# Editing a nanobody against a family 32 glycosyltransferase

The target is a glycosyltransferase family 32 protein from Gammaproteobacteria.

Target sequence: MDRIPKIIHYCWFGNNEKPKSVLKYIQGWKEKLPDYRFIEWNESNFDIECCDYVSQAYKAKKFAFVADYARLKALYEHGGIYLDTDVEVVKSFNELIEKNCADLILGFEEKNWVCTSTIIAKKENPFIKYFLNLYLNKQFISNNGKNDTTTNVNIMTNLLMDFGLTQENKAQKIKFKNSTISVLEQQYFSPMDYINRIDNRTINTLTVHHYDISWGNKREFIIRFFKLFIVRVFGRKLAKKFWDIIRGNSEQNN

Starting nanobody, numbered sequentially rather than by an antibody scheme: QVQLQESGGGLVQAGGSLRLSCAASGTISSRDRMGWYRQAPGKERELVASISRRGVTYYADSVKGRFTISRDNAKNTVYLQMNSLKPEDTAVYYCAVREYSSSAGMFTDAYWGQGTQVTVSS

Computed backbone of the complex, before any changes:
Amino acid sequence: MDRIPKIIHYCWFGNNEKPKSVLKYIQGWKEKLPDYRFIEWNESNFDIECCDYVSQAYKAKKFAFVADYARLKALYEHGGIYLDTDVEVVKSFNELIEKNCADLILGFEEKNWVCTSTIIAKKENPFIKYFLNLYLNKQFISNNGKNDTTTNVNIMTNLLMDFGLTQENKAQKIKFKNSTISVLEQQYFSPMDYINRIDNRTINTLTVHHYDISWGNKREFIIRFFKLFIVRVFGRKLAKKFWDIIRGNSEQNN
Amino acid sequence: QVQLQESGGGLVQAGGSLRLSCAASGTISSRDRMGWYRQAPGKERELVASISRRGVTYYADSVKGRFTISRDNAKNTVYLQMNSLKPEDTAVYYCAVREYSSSAGMFTDAYWGQGTQVTVSS
Repeated sequence: MDRIPKIIHYCWFGNNEKPKSVLKYIQGWKEKLPDYRFIEWNESNFDIECCDYVSQAYKAKKFAFVADYARLKALYEHGGIYLDTDVEVVKSFNELIEKNCADLILGFEEKNWVCTSTIIAKKENPFIKYFLNLYLNKQFISNNGKNDTTTNVNIMTNLLMDFGLTQENKAQKIKFKNSTISVLEQQYFSPMDYINRIDNRTINTLTVHHYDISWGNKREFIIRFFKLFIVRVFGRKLAKKFWDIIRGNSEQNN
Repeated sequence: QVQLQESGGGLVQAGGSLRLSCAASGTISSRDRMGWYRQAPGKERELVASISRRGVTYYADSVKGRFTISRDNAKNTVYLQMNSLKPEDTAVYYCAVREYSSSAGMFTDAYWGQGTQVTVSS
């Protein structure tokens, strides 16, 4: 009786203006998914004060961790499809959902982790409820003042391995209580080779997670690229001399 | 049960400022959000800004950086400071109380004011 509803969920917390890239992804979703309803989760409709973990993450301005909880809550309460705001939709989910009878549809990402950038679920899924229950007494800030930065990907993967998942890039089905969980190959939801920036999409690909870089991550990416270029062009000896100068300047300016 | 009375609307030139006020009478939930919607002629009503009792704010993209919502819990009063006003801000502004609905799984609108006109001339 229960079907996966045609609802796309995404999160945007913190009251920051959306970057143009995020707006372009969302517009692309609407073009590929005209029969879907879209719900943005933000401070207006999501209870930031629902538990200690979320409240602490929000106060610390760690909005990705607020979204980690909020995506699960949204899928539990409503069912549908969750997308990170740096995910490209290649084609509609309708054919996959019609052919795949599972109650929760997931896919692998790089290094055989289970991605959380695309999640497809029936309303009131018992595995999602189990996952949500881990947050009831969870603290984002520990007793020693450090943030708990364990990712949704890490938790999801470890939970599924407790119930029989192997970290092999092949289609797997897992039972949890009265529901079935399908974990699809990487090609379906997250075909990007993050390290090499290679898009390994196939005819089966529905979404591509682009791993868009924040200001800090963008800086690190540029530095890595520049290091590779310097080594290729000038050799290791000159590259080391260049990096020594940069390290010296950075330490002096601090 | 709950009545909302808006004030502070009016006519202003582009680039100007207005401050809206909304006082609530009656009993509202201890975990509510108060906020402002607006409706221009021929358009659907849109949420502009809201604020919880503990100061958690929301702003629509069209008003971020220009509008500031604040709240006096003792007076059950919400304020909207509107700066750098543009002609496209012209609308009837409605005060609203939003309450969490467990059946809807989100905050939803529970009470509405009668509206106050804001007109921004070019």

Every structure and outcome described here is a computed prediction, not a laboratory measurement.

## Trial 1: R33N + Y58E

In the nanobody's CDR1, R33 hydrogen bonds to the backbone of target E43 and rests against S44. Binder Y58, in CDR2, lies across target N42, E43 and S44.

The variant is predicted to bind much more weakly, and the starting design remains the parent sequence. No reliable binding geometry emerges. Removing a positive charge and replacing a ring with a carboxylate, both beside target E43, plausibly costs attraction and packing, though the two effects cannot be separated.

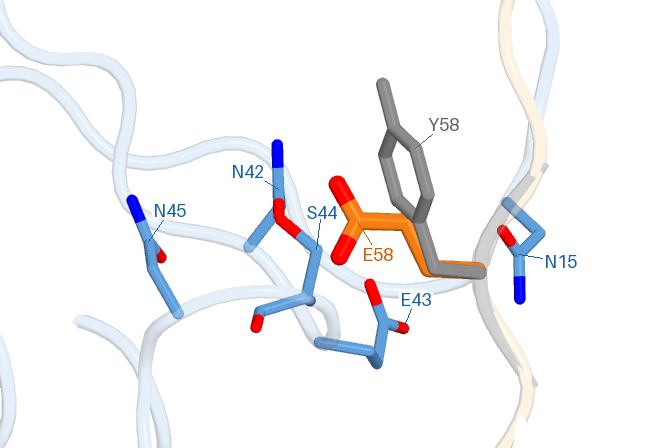
Y58E, with the variant laid onto the parent's pose near target N42, E43 and S44, showing the old side chain in gray, the new one in orange and target residues in blue. Dashes in these pictures mark polar contacts in a single prediction; the text follows the consensus of the predictions, so the two can differ.

## Trial 2: S50Q + T57Y + F107W

In CDR2, S50 grazes target S44, and T57 hydrogen bonds to target N15. In CDR3, F107 pairs its backbone with that of target N45 and packs against N45, F46 and D47.

Predicted binding is essentially unchanged, and the edits are not kept. Q50 makes only glancing contact, while Y57 keeps the backbone bond to target N15 and leans against it. W107 retains only target D47, and binder A104 and M106 lose contacts too. Gains and losses may be cancelling.

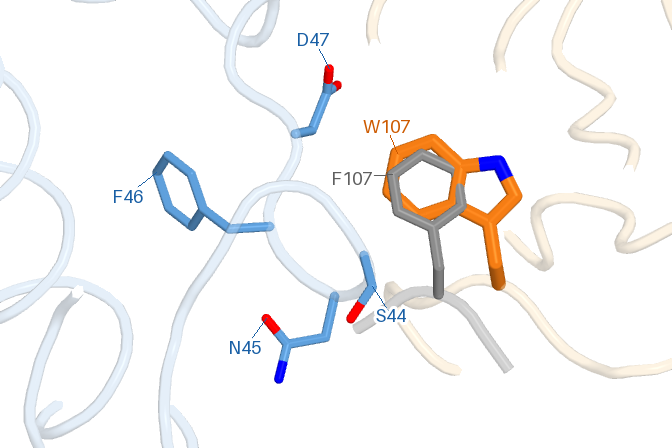
F107W beside target S44, N45, F46 and D47.

## Trial 3: T57Y + Y58H + R98H

Binder T57 bonds to target N15, binder Y58 covers target N42 to S44, and R98 in CDR3 hydrogen bonds to the backbone of target S44.

The calculation strongly disfavors the combination, which is dropped. The nanobody has no dependable placement. Since T57Y appeared in a neutral combination, suspicion falls on the histidines, each smaller than the residue it replaces.

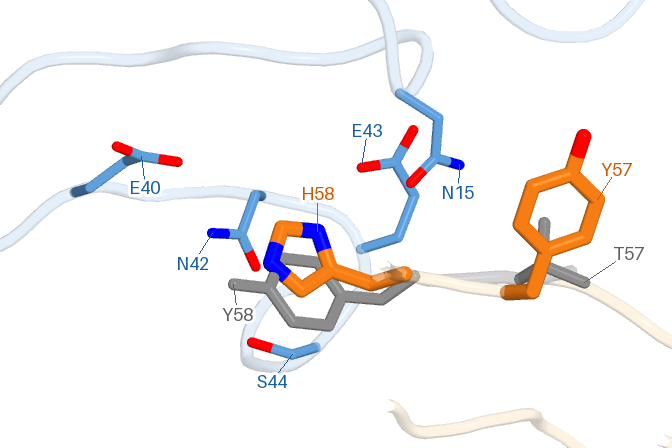
Y58H + T57Y near target N15, N42, E43 and S44.

## Trial 4: R98K + F107L

Both edits lie in CDR3. R98 bonds to the backbone of target S44, and F107 sits against target N45, F46 and D47.

This variant is predicted to bind more tightly and becomes the parent sequence. K98 now packs against target S44, while L107 keeps the backbone pairing and the packing with target N45 and F46. Binder Y58 gains a hydrogen bond to target N42 and contact with N15, although binder T57, Y100 and M106 give up some interactions. The smaller side chains may let the interface settle differently, but neither edit can take sole credit.

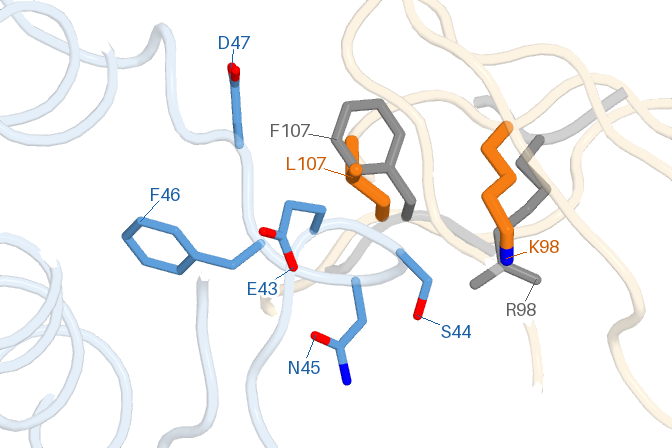
F107L + R98K along target E43 to D47.

## Trial 5: R33Y

Binder R33 lies against target E43 and hydrogen bonds to its backbone.

Tyrosine here is strongly disfavored by the calculation, so arginine stays. The complex cannot be modelled with confidence. In this parent sequence, a rigid, neutral ring is probably a poor substitute for a flexible cation reaching toward an acidic loop.

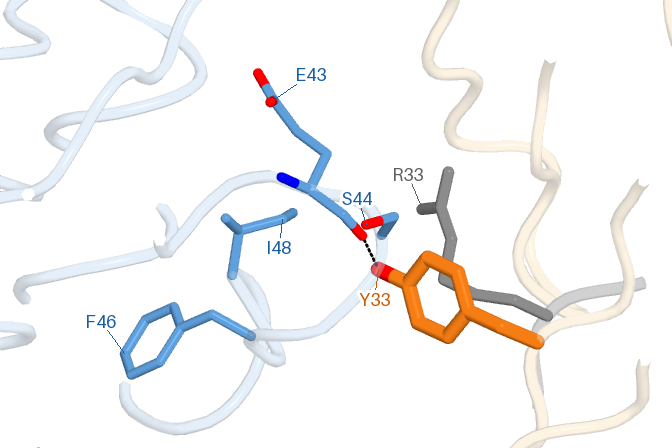
R33Y near target E43, S44, F46 and I48.

## Trial 6: Y58T + M106L

Binder Y58 spans target N15, N42, E43 and S44 and hydrogen bonds to N42. In CDR3, M106 touches W41 on a target strand.

The pair is predicted to bind far more weakly and is discarded. No trustworthy pose is found. Threonine is likely too short to cover the same surface as tyrosine, and branched leucine may also lack methionine's reach.

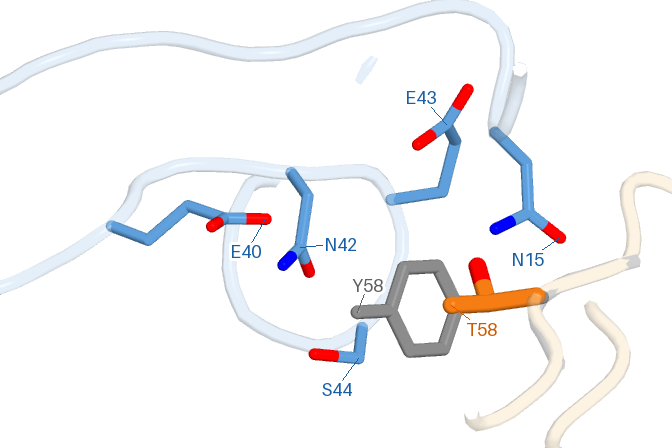
Y58T, with the variant laid onto the parent's pose, near target N15 and N42 to S44.

## Trial 7: A104E + M106E

In CDR3, the backbone of A104 hydrogen bonds to H78 on a target helix, while binder M106 rests on target W41.

The variant is predicted to bind more weakly, and the parent sequence stands. E104 makes a backbone bond to target K73 but presses against the like-charged target E77. Binder E106 loses target W41 and only brushes H78, and binder G105 loses its bond to that histidine. Charge repulsion and lost nonpolar packing are both reasonable causes.

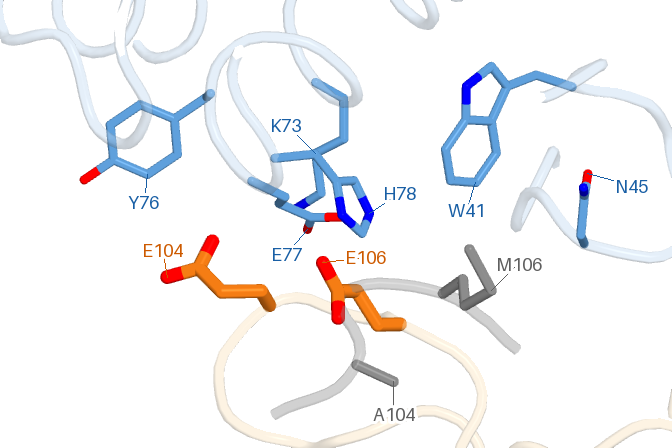
M106E + A104E near target W41, K73, E77 and H78.

## Trial 8: Y58H + K98R + G105Y

Binder Y58 covers target N15 and N42 to S44. In CDR3, K98 touches target S44, and the backbone of G105 bonds to target H78.

Much weaker binding is predicted, and none of the edits is retained. The binding mode is unresolved. Arginine at 98 was compatible with the starting pose, so the likelier problems are the smaller ring at 58 or the bulk and stiffness added at 105.

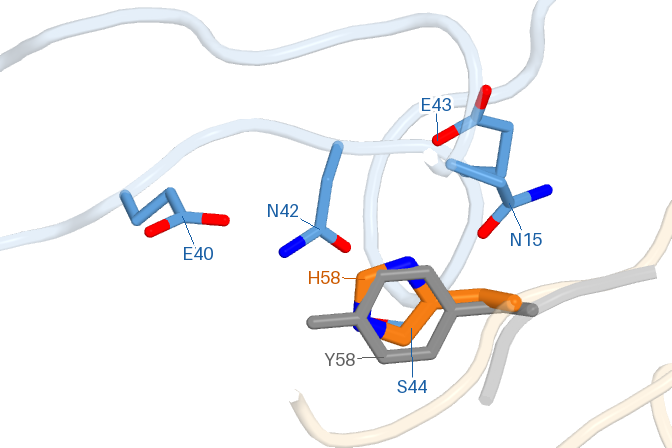
Y58H beside target N15, N42, E43 and S44.

## Trial 9: D109A

Binder D109 lies in CDR3 and has no consistent contact with the target.

The calculation favors the edit, and it joins the parent sequence. A109 also stays clear of the target, but binder K98 now hydrogen bonds to the backbone of target S44, and binder M106 regains target N45. The effect appears indirect: removing a carboxylate may free the lysine or ease repulsion from this acidic surface.

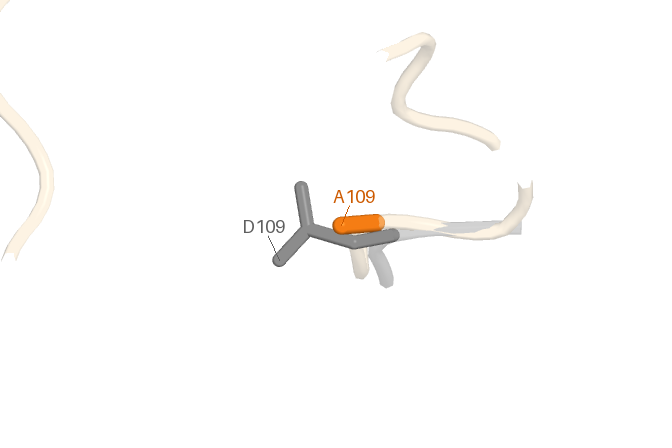
D109A, with no target residue close enough to be drawn.

## Trial 10: R31N + R33Y + Y59L

In CDR1, R31 forms a salt bridge with target D47, and R33 engages target E43. The backbone of Y59, in CDR2, bonds to target N15.

This set is predicted to bind much more weakly and is set aside. No convincing complex forms in the model. R33Y was already costly alone in trial 5, and removing a second arginine probably reduces attraction to the acidic loop further.

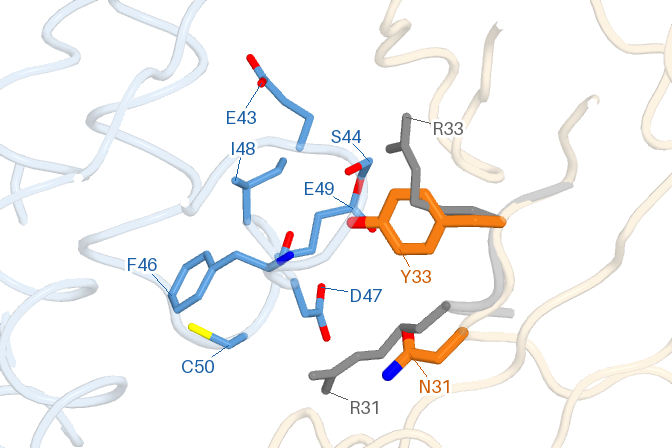
R33Y + R31N, with the variant laid onto the parent's pose, near target E43, D47 and E49.

## Trial 11: R33Y

The edit from trial 5 is now made in a parent sequence carrying A109. Binder R33 still touches target E43 and bonds to its backbone.

Again the calculation strongly disfavors it, and it is not kept. The nanobody's position is uncertain, suggesting that D109A does not make up for the lost arginine.

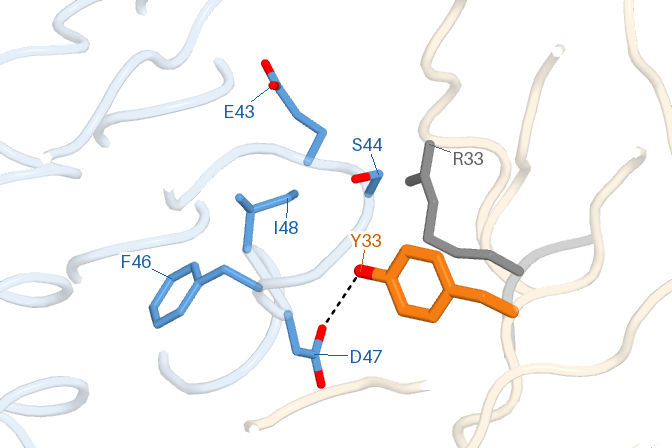
R33Y beside target E43, S44, F46, D47 and I48.

## Trial 12: T57S + Y58W

Binder T57 only skims target N15 and E43. Its neighbor Y58 packs against target N15 and N42 to S44, with a hydrogen bond to N42.

Tighter binding is predicted, and both edits are carried forward. W58 covers the same residues without that hydrogen bond, S57 remains marginal, and binder R54 gains a salt bridge with target E49. The broader ring plausibly suits this patch, although its contribution is not isolated from that of T57S.

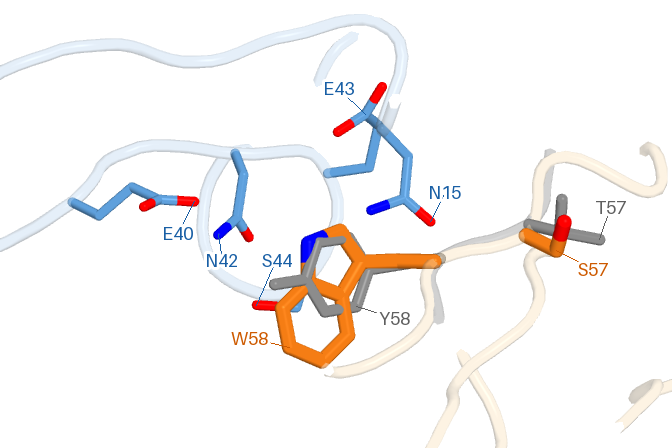
Y58W + T57S near target N15, N42, E43 and S44.

## Trial 13: R33K + R54Y + W58Y

Binder R33 engages target E43, R54 in CDR2 forms a salt bridge with target E49, and binder W58 covers target N15 and N42 to S44.

The variant is predicted to bind far more weakly, leaving the parent sequence in place. K33 keeps the backbone bond but loses its packing. Y54 touches target E49 without pairing charges, and binder Y58 no longer packs against target N15. These losses may add up despite a new backbone bond from binder S57 to target N15.

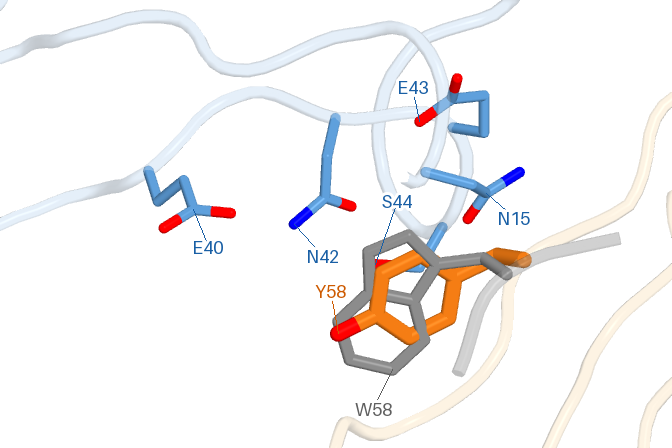
W58Y beside target N15, N42, E43 and S44.

## Trial 14: L107V

Binder L107 pairs backbones with target N45 and nestles against N45, F46 and D47.

Valine is strongly disfavored by the calculation and is not adopted. V107 hardly reaches target N45, the backbone pairing disappears, and neighboring G105 and M106 lose contacts. A shorter side chain that branches next to the backbone seems to unseat this stretch of CDR3.

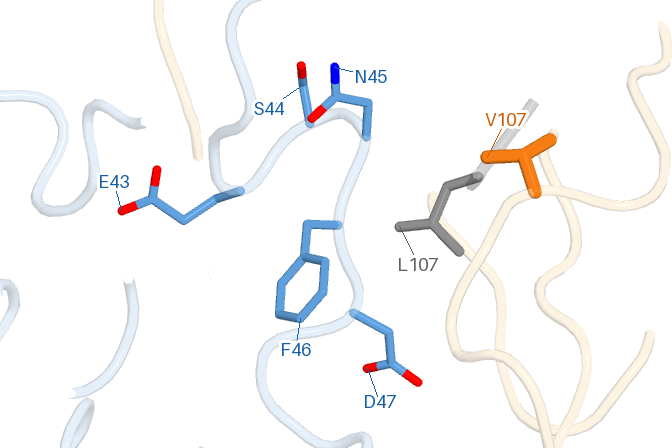
L107V beside target N45, F46 and D47.

## Trial 15: R33Y + S57T + S102P

Binder R33 packs against target E43 and bonds to its backbone. Binder S57 grazes target N15, and S102 in CDR3 has no lasting target contact.

The combination is predicted to bind more tightly and becomes the parent sequence. Y33 takes new partners, packing against target D47 and hydrogen bonding to it and to the backbone of I48. Binder S52 gains a bond to target E49 as binder R54 loses its salt bridge. T57 stays peripheral, and P102 just brushes target E77.

R33Y was strongly disfavored twice on its own, so its effect evidently depends on context. Proline may reshape CDR3, or W58, absent from those trials, may steady the complex enough for tyrosine to find these partners.

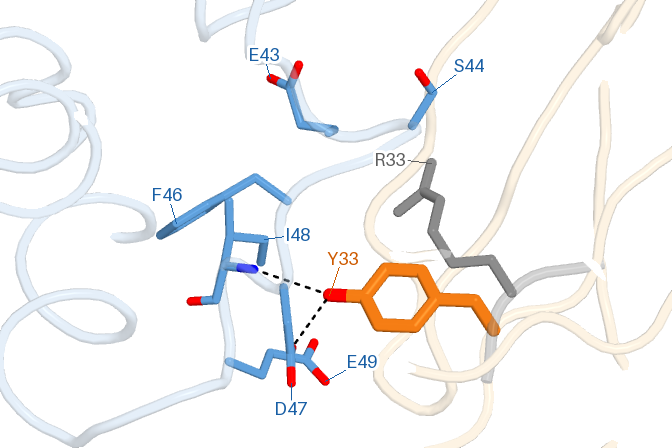
R33Y near target E43, D47, I48 and E49.

## Trial 16: R54E + T57V + L107S

Binder R54 rests on target E49, binder T57 lightly touches target N15 and E43, and binder L107 lies along target N45 to D47.

The calculation strongly disfavors these edits, and they are dropped. No pose is well supported. Glutamate would put a negative charge beside target E49, and serine would remove most of leucine's packing surface. Either could be responsible.

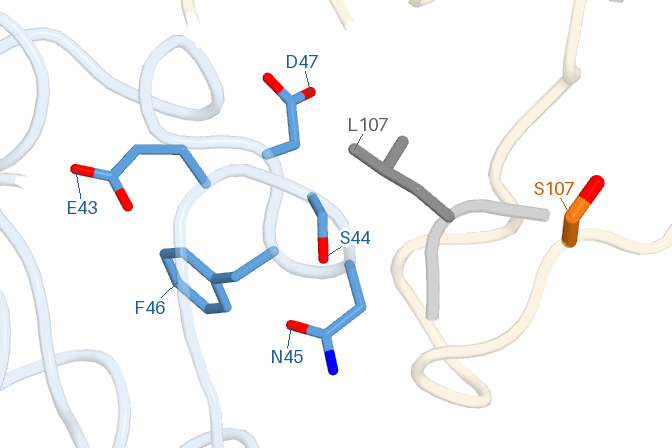
L107S, with the variant laid onto the parent's pose, near target N45, F46 and D47.

## Trial 17: L107Y

Binder L107 retains its backbone pairing with target N45 and its packing against N45, F46 and D47.

With tyrosine, the nanobody is predicted to bind much more weakly, so leucine stays. Y107 touches target N45 and D47 but loses F46 and the backbone pairing. Binder Y33 trades target D47 and I48 for backbone bonds to E43 and F46, and binder R54 regains its salt bridge. Phenylalanine and tryptophan were tolerated in earlier backgrounds, so size alone is an unlikely explanation. The hydroxyl, or a poor fit alongside Y33, may matter more.

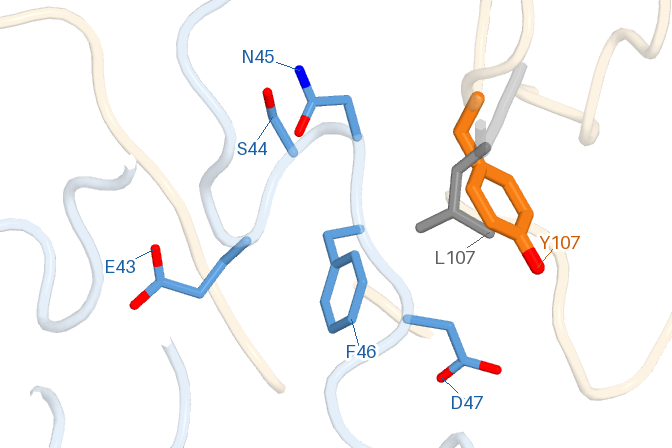
L107Y along target E43 to D47.

## The final design and what the target wants

The best design comes from trial 15 and carries R33Y + Y58W + R98K + S102P + F107L + D109A. It has a confidently modelled interface and is predicted to bind much more tightly than the starting nanobody.

Final sequence: QVQLQESGGGLVQAGGSLRLSCAASGTISSRDYMGWYRQAPGKERELVASISRRGVTWYADSVKGRFTISRDNAKNTVYLQMNSLKPEDTAVYYCAVKEYSPSAGMLTAAYWGQGTQVTVSS

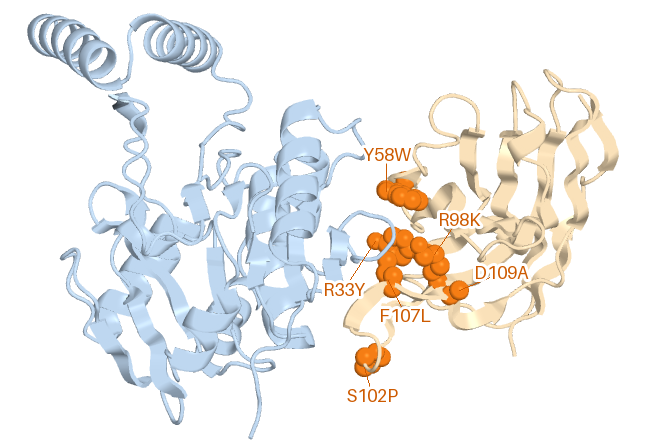
The whole final complex, with the target in pale blue, the binder in pale orange and side chains that differ from the start as orange spheres.

The predictions favor a binder that grips the target loop from N42 to E49 through both packing and backbone hydrogen bonds. Binder position 58 does best with a large aromatic ring, tryptophan in the best design. Every variant with glutamate, histidine or threonine there is strongly disfavored, though each also carries other edits. At binder position 107, leucine preserves backbone pairing with target N45 and packing against F46, while valine and tyrosine each lose both.

Around these positions, the favored design keeps R31 paired with target D47, R54 beside target E49, and K98 bonded to the backbone of target S44. Binder M106 supplies nonpolar contact with target W41, and the backbones of binder Y59 and G105 hold target N15 and H78, respectively. Position 33 is conditional: arginine suits the earlier backgrounds, and tyrosine is favored only in a design that also has W58 and P102.

Finally, the predictions argue against adding negative charge opposite this acidic surface. Every variant that introduces glutamate is disfavored, whereas removing binder D109 is favored even though it makes no steady contact with the target.